Side-chain swaps in an antibody Fv designed against the antitoxin HipB

An aspartate in a short loop between helices marked the site addressed on antitoxin HipB from Gammaproteobacteria, with a glutamate in another loop adding further negative charge. All structures and binding outcomes described here were computed, and none was measured.

Target sequence: MVITTAKMLSHVIREFRYQGDLSQTDVAKLSGTTQARISAFENEPERTKLETLFKILAGLELELIVQPRKKSSDTARSIKEPTATYDDDEAW

Starting Fv: VH: EVQLVQSGAEVKKPGSSVKVSCKASGYTFTSYMISWVRQAPGQGLEWMGEIDPSSGTTYYAQKFQGRVTITADESTSTAYMELSSLRSEDTAVYYCARTQVYLPLIIRYWGQGTLVTVSS VL: NFMLTQPHSVSESPGKTVTISCTRSSGDIRSDNVQWYQQRPGSAPTTVIYRNILRMSGVPDRFSGSIDSSSNSASLTISGLKTEDEADYYCQSADRSRYYAVFGGGTKLTVL

Predicted starting complex, target first:
């Protein structure tokens, strides 16, 4: 899945938390942070420090892959991904 | 509540096969994997294999490759383990267990166990 | 391929603290999550700790899991020991090289 916004990232990471049957407190324990910071990331990811993000990723055993975006003609091909249904398109 | 309910105890002769069922409830069956673990009398736990019910993909311990078949029926939320060419050494309690798809082989929930006795 | 080694038995008095070790023979203990199972006589195992440190719902907080990278081991610690804690305890991890659940040999806890 291609992730281009903080809101998409928080949604995807929350789904991994659900798949693991983990509470926010559980993720905080695994990540060496607080439940409040997990909640803040899930609700307001754009205000989360990168340090906190990488603690969460480590605790969930996730990693980020950074790759070039496709050129504008290639952006049309990415329309096949089911991102058109995100409720907050205006927030992008 | 997550529950894994297994079929009843069986007595089998050497050379025959056994098929143990594991009916899952309290969760979306295709969202988790089902492992099978056995325990011979007075012995420890031994992993046999598992299935991803969403794809039918199976993983088997090398020791059991060729004798064990694990299947899943999504419509009944039931997993099955079949062990063929039974020997007396296969006498054990057989457990199903729910594991996660996202990280391998993390067991949180166990079935009650099924005793299989192989004797002449 | 690796093994998990546990002491065969441990014993301790009610109210005291016991620690059950689980030593990984090769590779790093931190590479794969460690689970702990409790098995009372005649019963199925139950999960008490998963993902090294997380308690299953309903497990008392006197049960805790930890990882020690210097000894390449995991530990289950039971404080305030009660007679109902008398059981067999198994650690378990994943061997990703062969996709196999590796169980420790088990530890019989006796509460005297």
């Amino acid at each position: 899945m291609v992730i281009t916004t903080a809101k998409m990232l928080s949604h995807v990471i929350r789904e991994f938390r659900y798949q693991g049957d983990l509470s926010q407190t559980d993720v905080a324990k695994l990540s060496g942070t607080t439940q409040a910071r997990i909640s803040a990331f899930e609700n307001e990811p754009e205000r989360t420090k990168l340090e906190t993000l990488f603690k969460i990723l480590a605790g969930l055993e996730l990693e980020l892959i950074v790759q070039p975006r496709k050129k504008s003609s290639d952006t049309a091909r990415s329309i096949k991904e089911p991102t058109a249904t995100y409720d907050d398109d205006e927030a992008w | 509540e997550v529950q894994l309910v297994q079929s009843g105890a069986e007595v089998k002769k050497p050379g025959s096969s056994v098929k143990v069922s594991c009916k899952a409830s309290g969760y979306t069956f295709t969202s988790y994997m089902i492992s099978w673990v056995r325990q011979a009398p007075g012995q420890g736990l031994e992993w046999m294999g598992e299935i991803d019910p969403s794809s039918g993909t199976t993983y088997y311990a090398q020791k059991f490759q060729g004798r064990v078949t694990i299947t899943a029926d999504e419509s009944t939320s039931t997993a099955y383990m079949e062990l063929s060419s039974l020997r007396s050494e296969d006498t054990a309690v057989y457990y199903c267990a729910r594991t996660q798809v996202y990280l391998p082989l993390i067991i949180r929930y166990w079935g009650q166990g099924t005793l299989v006795t192989v004797s002449s | 391929n690796f093994m998990l080694t546990q002491p065969h038995s441990v014993s301790e008095s009610p109210g005291k603290t016991v620690t059950i070790s689980c030593t990984r023979s090769s590779g790093d203990i931190r590479s794969d999550n460690v689970q702990w199972y409790q098995q009372r006589p005649g019963s199925a195992p139950t999960t008490v700790i998963y993902r090294n440190i997380l308690r299953m719902s309903g497990v008392p907080d006197r049960f805790s899991g930890s990882i020690d990278s210097s000894s390449n081991s995991a530990s289950l610690t039971i404080s305030g020991l009660k007679t109902e804690d008398e059981a067999d305890y198994y650690c378990q991890s994943a061997d990703r090289s062969r996709y196999y659940a590796v169980f420790g040999g088990g530890t019989k806890l006796t509460v005297l």

Residues were numbered sequentially along each chain, without an antibody numbering scheme. In the starting model the aspartate, target D21, formed a salt bridge with heavy-chain R98, while heavy-chain Q100 and R108 hydrogen-bonded to the backbone of its loop. The glutamate, target E61, was met by light-chain R51 and N33 and heavy-chain L103. Each round applied its swaps to the incumbent, the best design up to that point.

In round 1, heavy-chain R108K with light-chain I53K underperformed the starting design in silico. The arginine had hydrogen-bonded to the backbone of target G20 and D21, and the isoleucine had rested on target K29 and L30. The variant could not be placed with confidence. Lysine offers fewer hydrogen-bond donors than arginine, and a new positive charge near target K29 may also have been unwelcome.

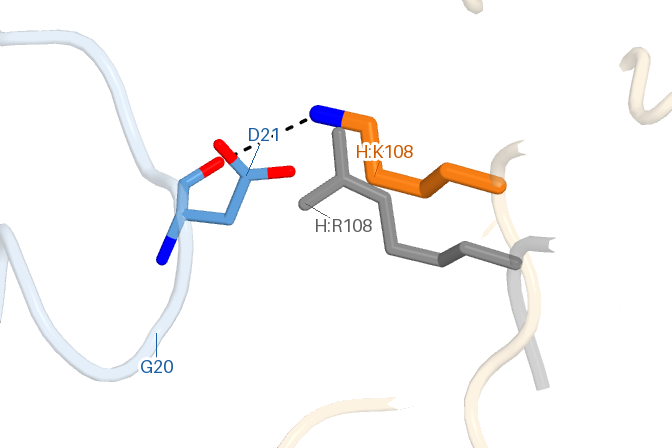
Heavy-chain R108K beside target G20 and D21, with the old side chain gray, the new one orange and target residues blue. In every panel, a dashed line is a polar contact in that particular model; the text follows the consensus of the predictions, so the two can differ.

Round 2 tried light-chain I53W/L54K, which underperformed by a wide margin. Both original CDR-L2 side chains had lain against target K29 and L30, with the leucine also reaching D26. No reliable pose emerged, perhaps because this helical surface suited compact aliphatic groups better than a bulky ring and a charge.

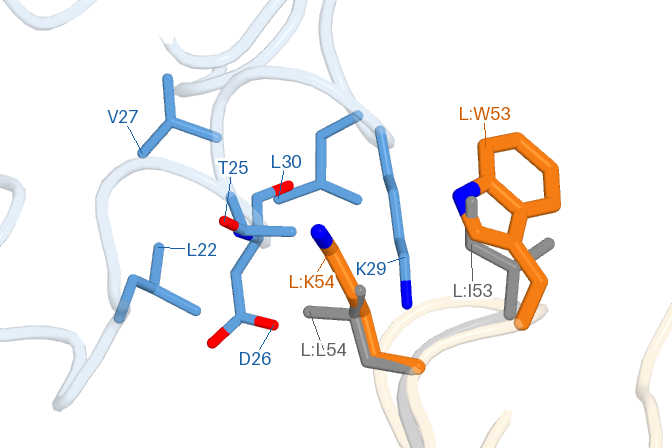
Light-chain I53W/L54K, overlaid on the earlier pose, near target D26, K29 and L30.

Heavy-chain R108L/Y109F, in round 3, outperformed the starting design in silico and became the incumbent. The leucine packed against target D21 in place of the arginine's backbone hydrogen bonds, and the phenylalanine grazed D21 where the tyrosine had made no lasting contact. Light-chain Y50, a framework residue, gained a hydrogen bond to the backbone of target D21 and contact with L22, while light-chain R51 lost its packing against target L30. The shorter leucine may have let the target loop settle toward the light chain.

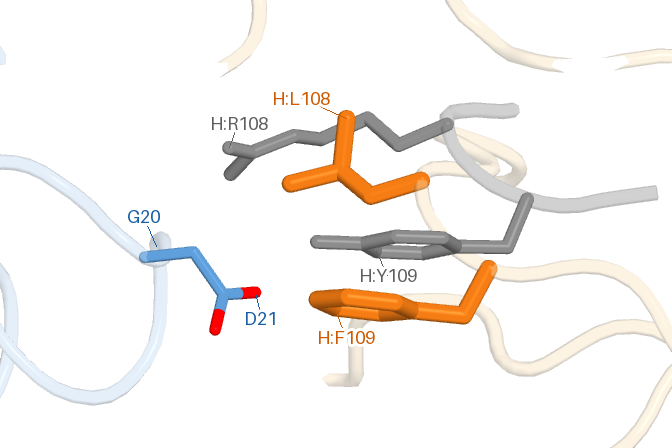
Heavy-chain R108L/Y109F beside target G20 and D21.

Round 4 paired heavy-chain L103Y with light-chain L54H and underperformed the incumbent severely. The heavy-chain leucine had leaned on target E61, and the light-chain leucine on target D26, K29 and L30. With both replaced, the complex was too uncertain to interpret. Rigid, more polar rings possibly fitted these surfaces less well, although either swap could have been responsible.

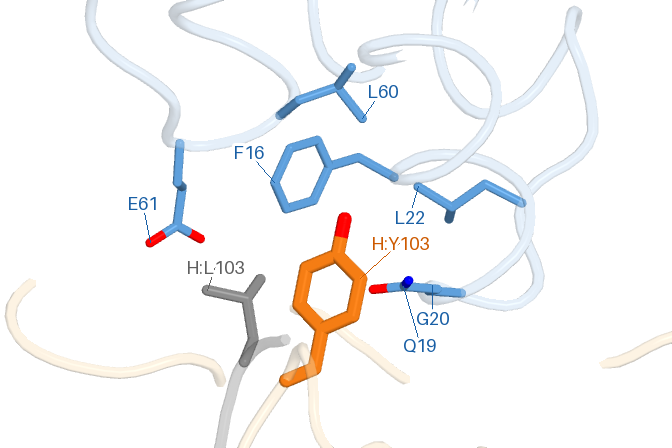
Heavy-chain L103Y, overlaid on the earlier pose, near target F16, L60 and E61.

In round 5, heavy-chain D52E/P104R outperformed the incumbent and was carried forward. Neither position held a steady contact with the target before or after. Elsewhere, heavy-chain Y32 and Y102 both came to rest on target Q19, and the latter gave up its contact with target G20 and its hydrogen bond to the L60 backbone. This suggested an indirect effect on how the heavy-chain loops sat.

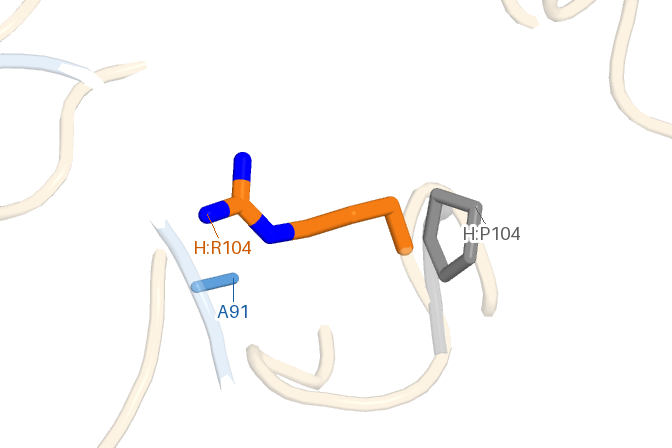
Heavy-chain P104R near target A91, with the old binder overlaid on the new pose.

Round 6 combined heavy-chain T99S with light-chain R30G/D32E, and the variant outperformed the incumbent in silico and replaced it. None of these residues, old or new, engaged the target consistently. The contacts did not explain the gain.

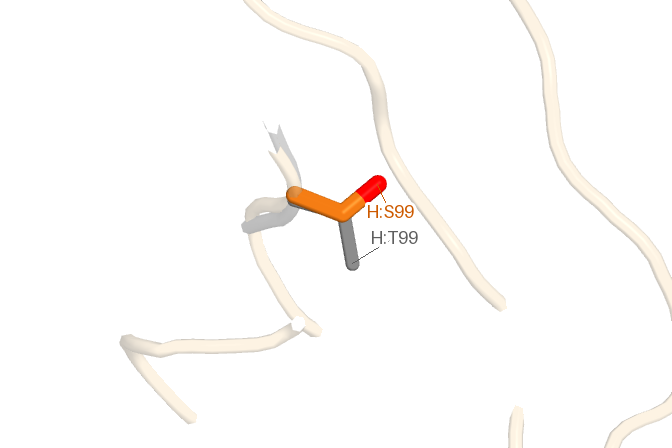
Heavy-chain T99S, with no target residue close enough to be drawn.

Heavy-chain Y32L/Y102H followed in round 7 and strongly underperformed. In the incumbent, heavy-chain Y32 hydrogen-bonded to the backbone of target Y18 and touched Q19, while heavy-chain Y102 lay against target F16, Q19 and L62. The variant had no trustworthy pose. A leucine side chain cannot form that hydrogen bond, and histidine offers less nonpolar surface than tyrosine, so both swaps plausibly contributed.

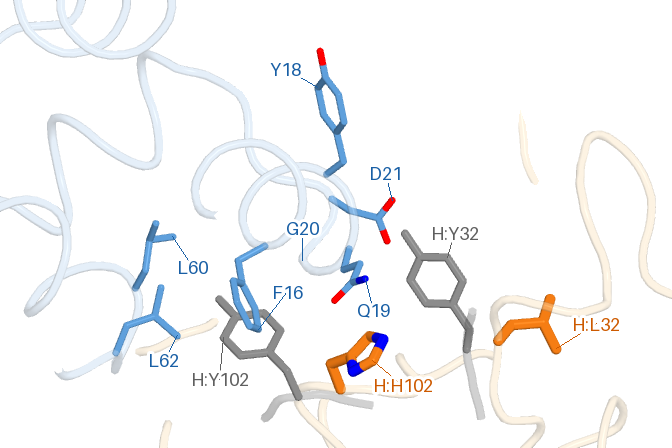
Heavy-chain Y32L/Y102H among target F16, Y18, Q19 and L62.

In round 8, heavy-chain Y32L with light-chain L54V also underperformed by a large margin. The tyrosine serving target Y18 and Q19 was again removed, and the side chain covering target D26, K29 and L30 was shortened. The binder's placement became uncertain. Valine may have lacked the reach of leucine, but its effect could not be separated from the loss of the tyrosine.

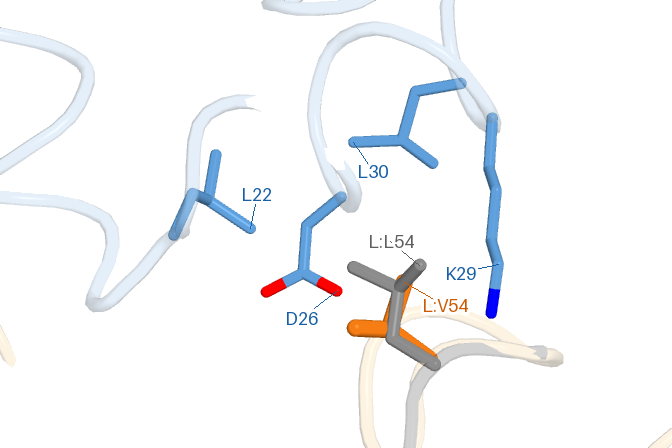
Light-chain L54V, overlaid on the earlier pose, near target L22, D26, K29 and L30.

Round 9 introduced heavy-chain R98N with light-chain N33Y/R51F, which greatly underperformed in silico. Heavy-chain R98 had paired with target D21. Light-chain N33 had hydrogen-bonded to target E61, and light-chain R51 had formed a salt bridge with E61 and a hydrogen bond to the target G59 backbone. No dependable complex was predicted, probably because both acidic residues lost their positive partners at once.

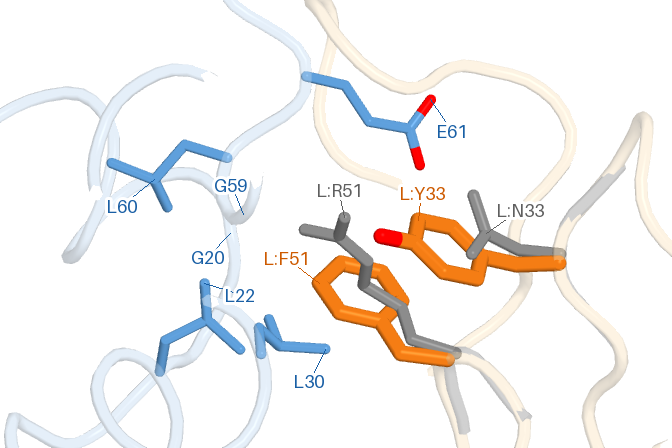
Light-chain N33Y/R51F, overlaid on the earlier pose, near target G59, L60 and E61.

In round 10, heavy-chain R104P/F109Y, which restored two starting residues, performed about level with the incumbent, and the incumbent was retained. Heavy-chain position 104 still had no steady target contact, and either ring at 109 only brushed target D21. By inference, the gains of rounds 3 and 5 owed more to heavy-chain R108L and D52E, though neither was tested alone.

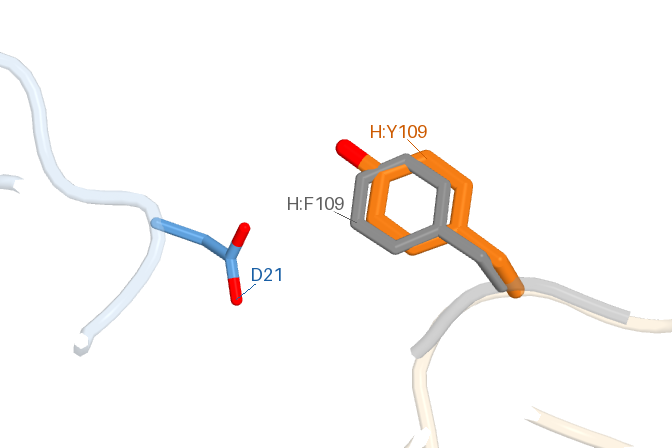
Heavy-chain F109Y beside target D21.

Round 11 joined heavy-chain L108W to light-chain Y50N/R55I and underperformed heavily. The tryptophan still packed against target D21. The asparagine, however, kept neither the tyrosine's hydrogen bonds to target D26 and the D21 backbone nor its contact with L22, and heavy-chain Q100 lost its hydrogen bond to target D21. The isoleucine removed a positive charge near target K29 and made no stable contact. Any relief from repulsion was apparently outweighed by the losses around the loop.

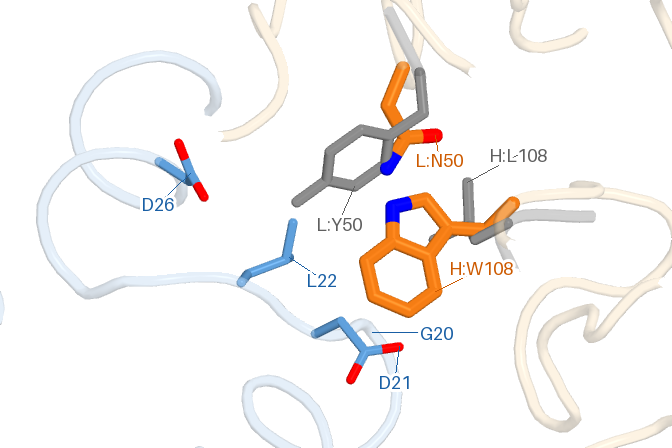
Heavy-chain L108W and light-chain Y50N around target G20, D21, L22 and D26.

Heavy-chain Y102K/L103V with light-chain R51W, in round 12, underperformed by far. The tyrosine had covered target F16, Q19 and L62, the leucine had touched target E61, and the arginine had linked target E61 and the G59 backbone. The new contacts could not be assigned reliably. A charge facing a largely nonpolar patch and an unpaired glutamate were both likely costs.

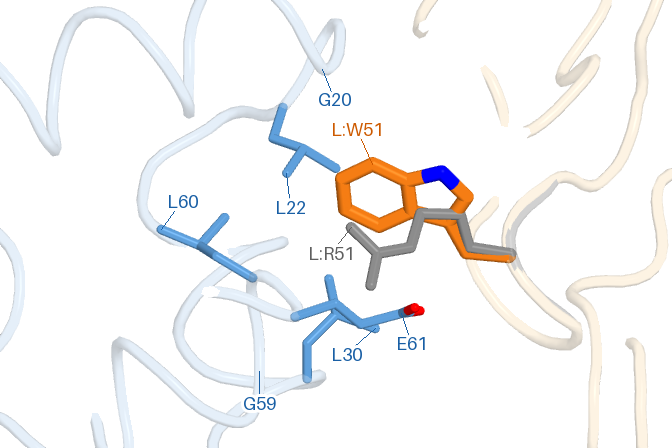
Light-chain R51W, overlaid on the earlier pose, near target L30, G59 and E61.

In round 13, heavy-chain Q100L/Y102F sharply underperformed in silico. The glutamine had lain on target G20 and hydrogen-bonded to its backbone and to D21, while the tyrosine had packed against target F16, Q19 and L62. The variant found no convincing pose. Both swaps roughly preserved size while removing polar groups, which suggested that shape alone was insufficient at one or both positions.

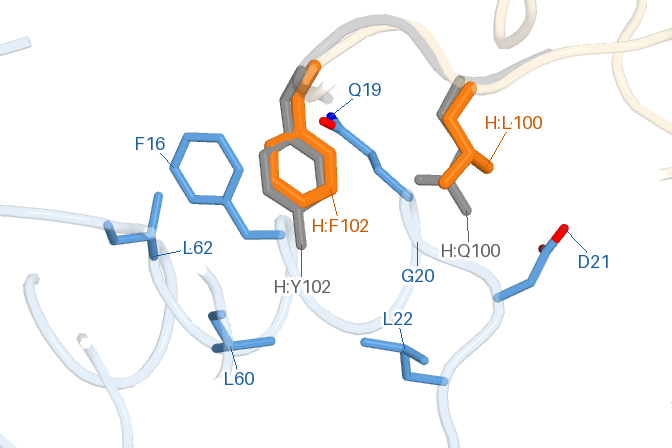
Heavy-chain Q100L/Y102F among target F16, Q19, G20, D21 and L62.

Round 14 tested light-chain Y50F/R51G, which underperformed severely. Phenylalanine lacked the hydroxyl available for hydrogen bonds to target D21 and D26, and glycine removed the side chain that had reached target G59 and E61. The predicted arrangement was unreliable, and the value of the hydroxyl alone remained unresolved.

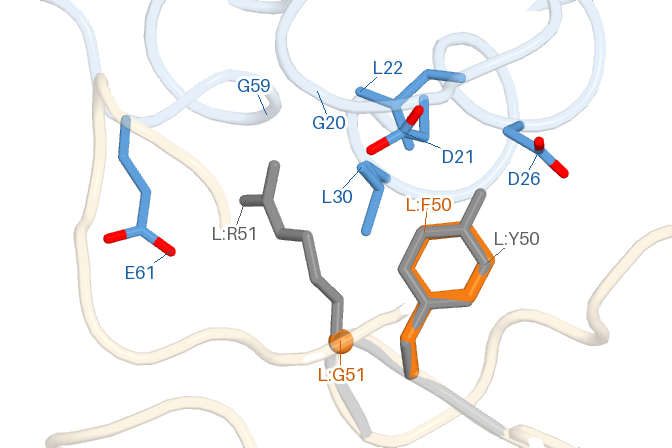
Light-chain Y50F/R51G, overlaid on the earlier pose, near target D21, D26, G59 and E61.

With heavy-chain R98N/Y102M, the round 15 variant underperformed by a wide margin. Neutral asparagine could not reproduce the salt bridge to target D21, and flexible methionine replaced the flat ring over target F16, Q19 and L62. Either change might explain why no well-defined complex was obtained.

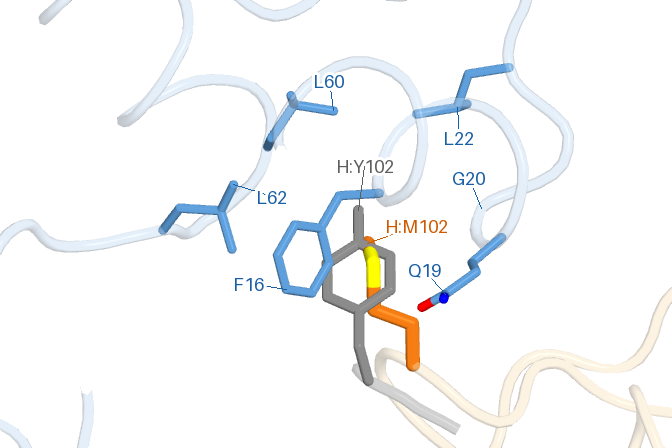
Heavy-chain Y102M beside target F16, Q19 and L62.

In round 16, heavy-chain Y32S with light-chain R51M greatly underperformed in silico. The serine retained none of the tyrosine's contacts with target Y18 and Q19. The binder adopted a different pose, with the methionine against target V12 instead of G59 and E61. That shift suggested that one or both original residues had helped to orient the Fv.

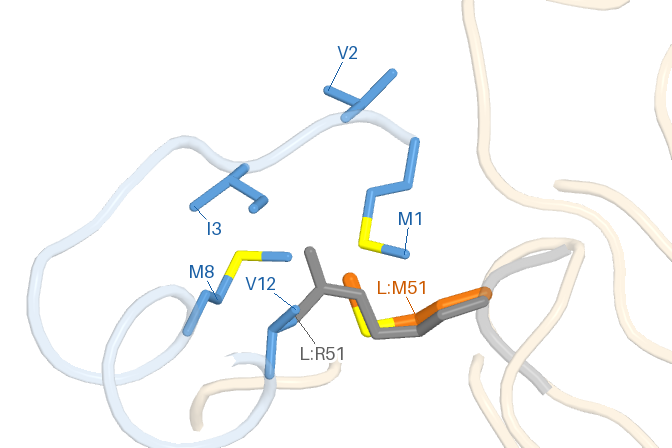
Light-chain R51M near target M8 and V12, with the old binder overlaid on the new pose.

The best design overall was the incumbent from round 6, which far outperformed the start in silico and had a confidently predicted interface. It carried heavy-chain D52E/T99S/P104R/R108L/Y109F and light-chain R30G/D32E.

Final Fv: VH: EVQLVQSGAEVKKPGSSVKVSCKASGYTFTSYMISWVRQAPGQGLEWMGEIEPSSGTTYYAQKFQGRVTITADESTSTAYMELSSLRSEDTAVYYCARSQVYLRLIILFWGQGTLVTVSS VL: NFMLTQPHSVSESPGKTVTISCTRSSGDIGSENVQWYQQRPGSAPTTVIYRNILRMSGVPDRFSGSIDSSSNSASLTISGLKTEDEADYYCQSADRSRYYAVFGGGTKLTVL

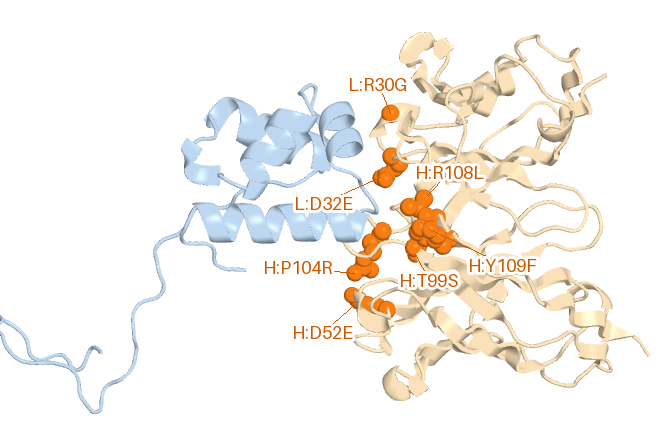
The whole final complex, with the target pale blue, the binder pale orange and side chains that differ from the start as orange spheres.

Taken together, the predictions favored an arginine for each acidic loop: heavy-chain R98 for target D21, and light-chain R51 for target E61, supported there by light-chain N33 and heavy-chain L103. Around target G20 and D21 they favored hydrogen-bonding side chains, heavy-chain Q100 and light-chain Y50, beside a leucine at heavy-chain 108. Tyrosines at heavy-chain 32 and 102 suited the surface formed by target F16, Y18, Q19 and L62, and a leucine at light-chain 54 suited the helix bearing target D26, K29 and L30. Because swaps were always made in groups, these preferences were inferred from combinations.

The changes to avoid, on this evidence, were neutralizing the salt-bridging arginines, stripping polar groups from the contacting glutamine and tyrosines, and replacing the packing leucines with rings, charges or shorter side chains. Predicted binding improved in designs that kept this core and altered heavy-chain 108 or loop positions with little direct contact with HipB.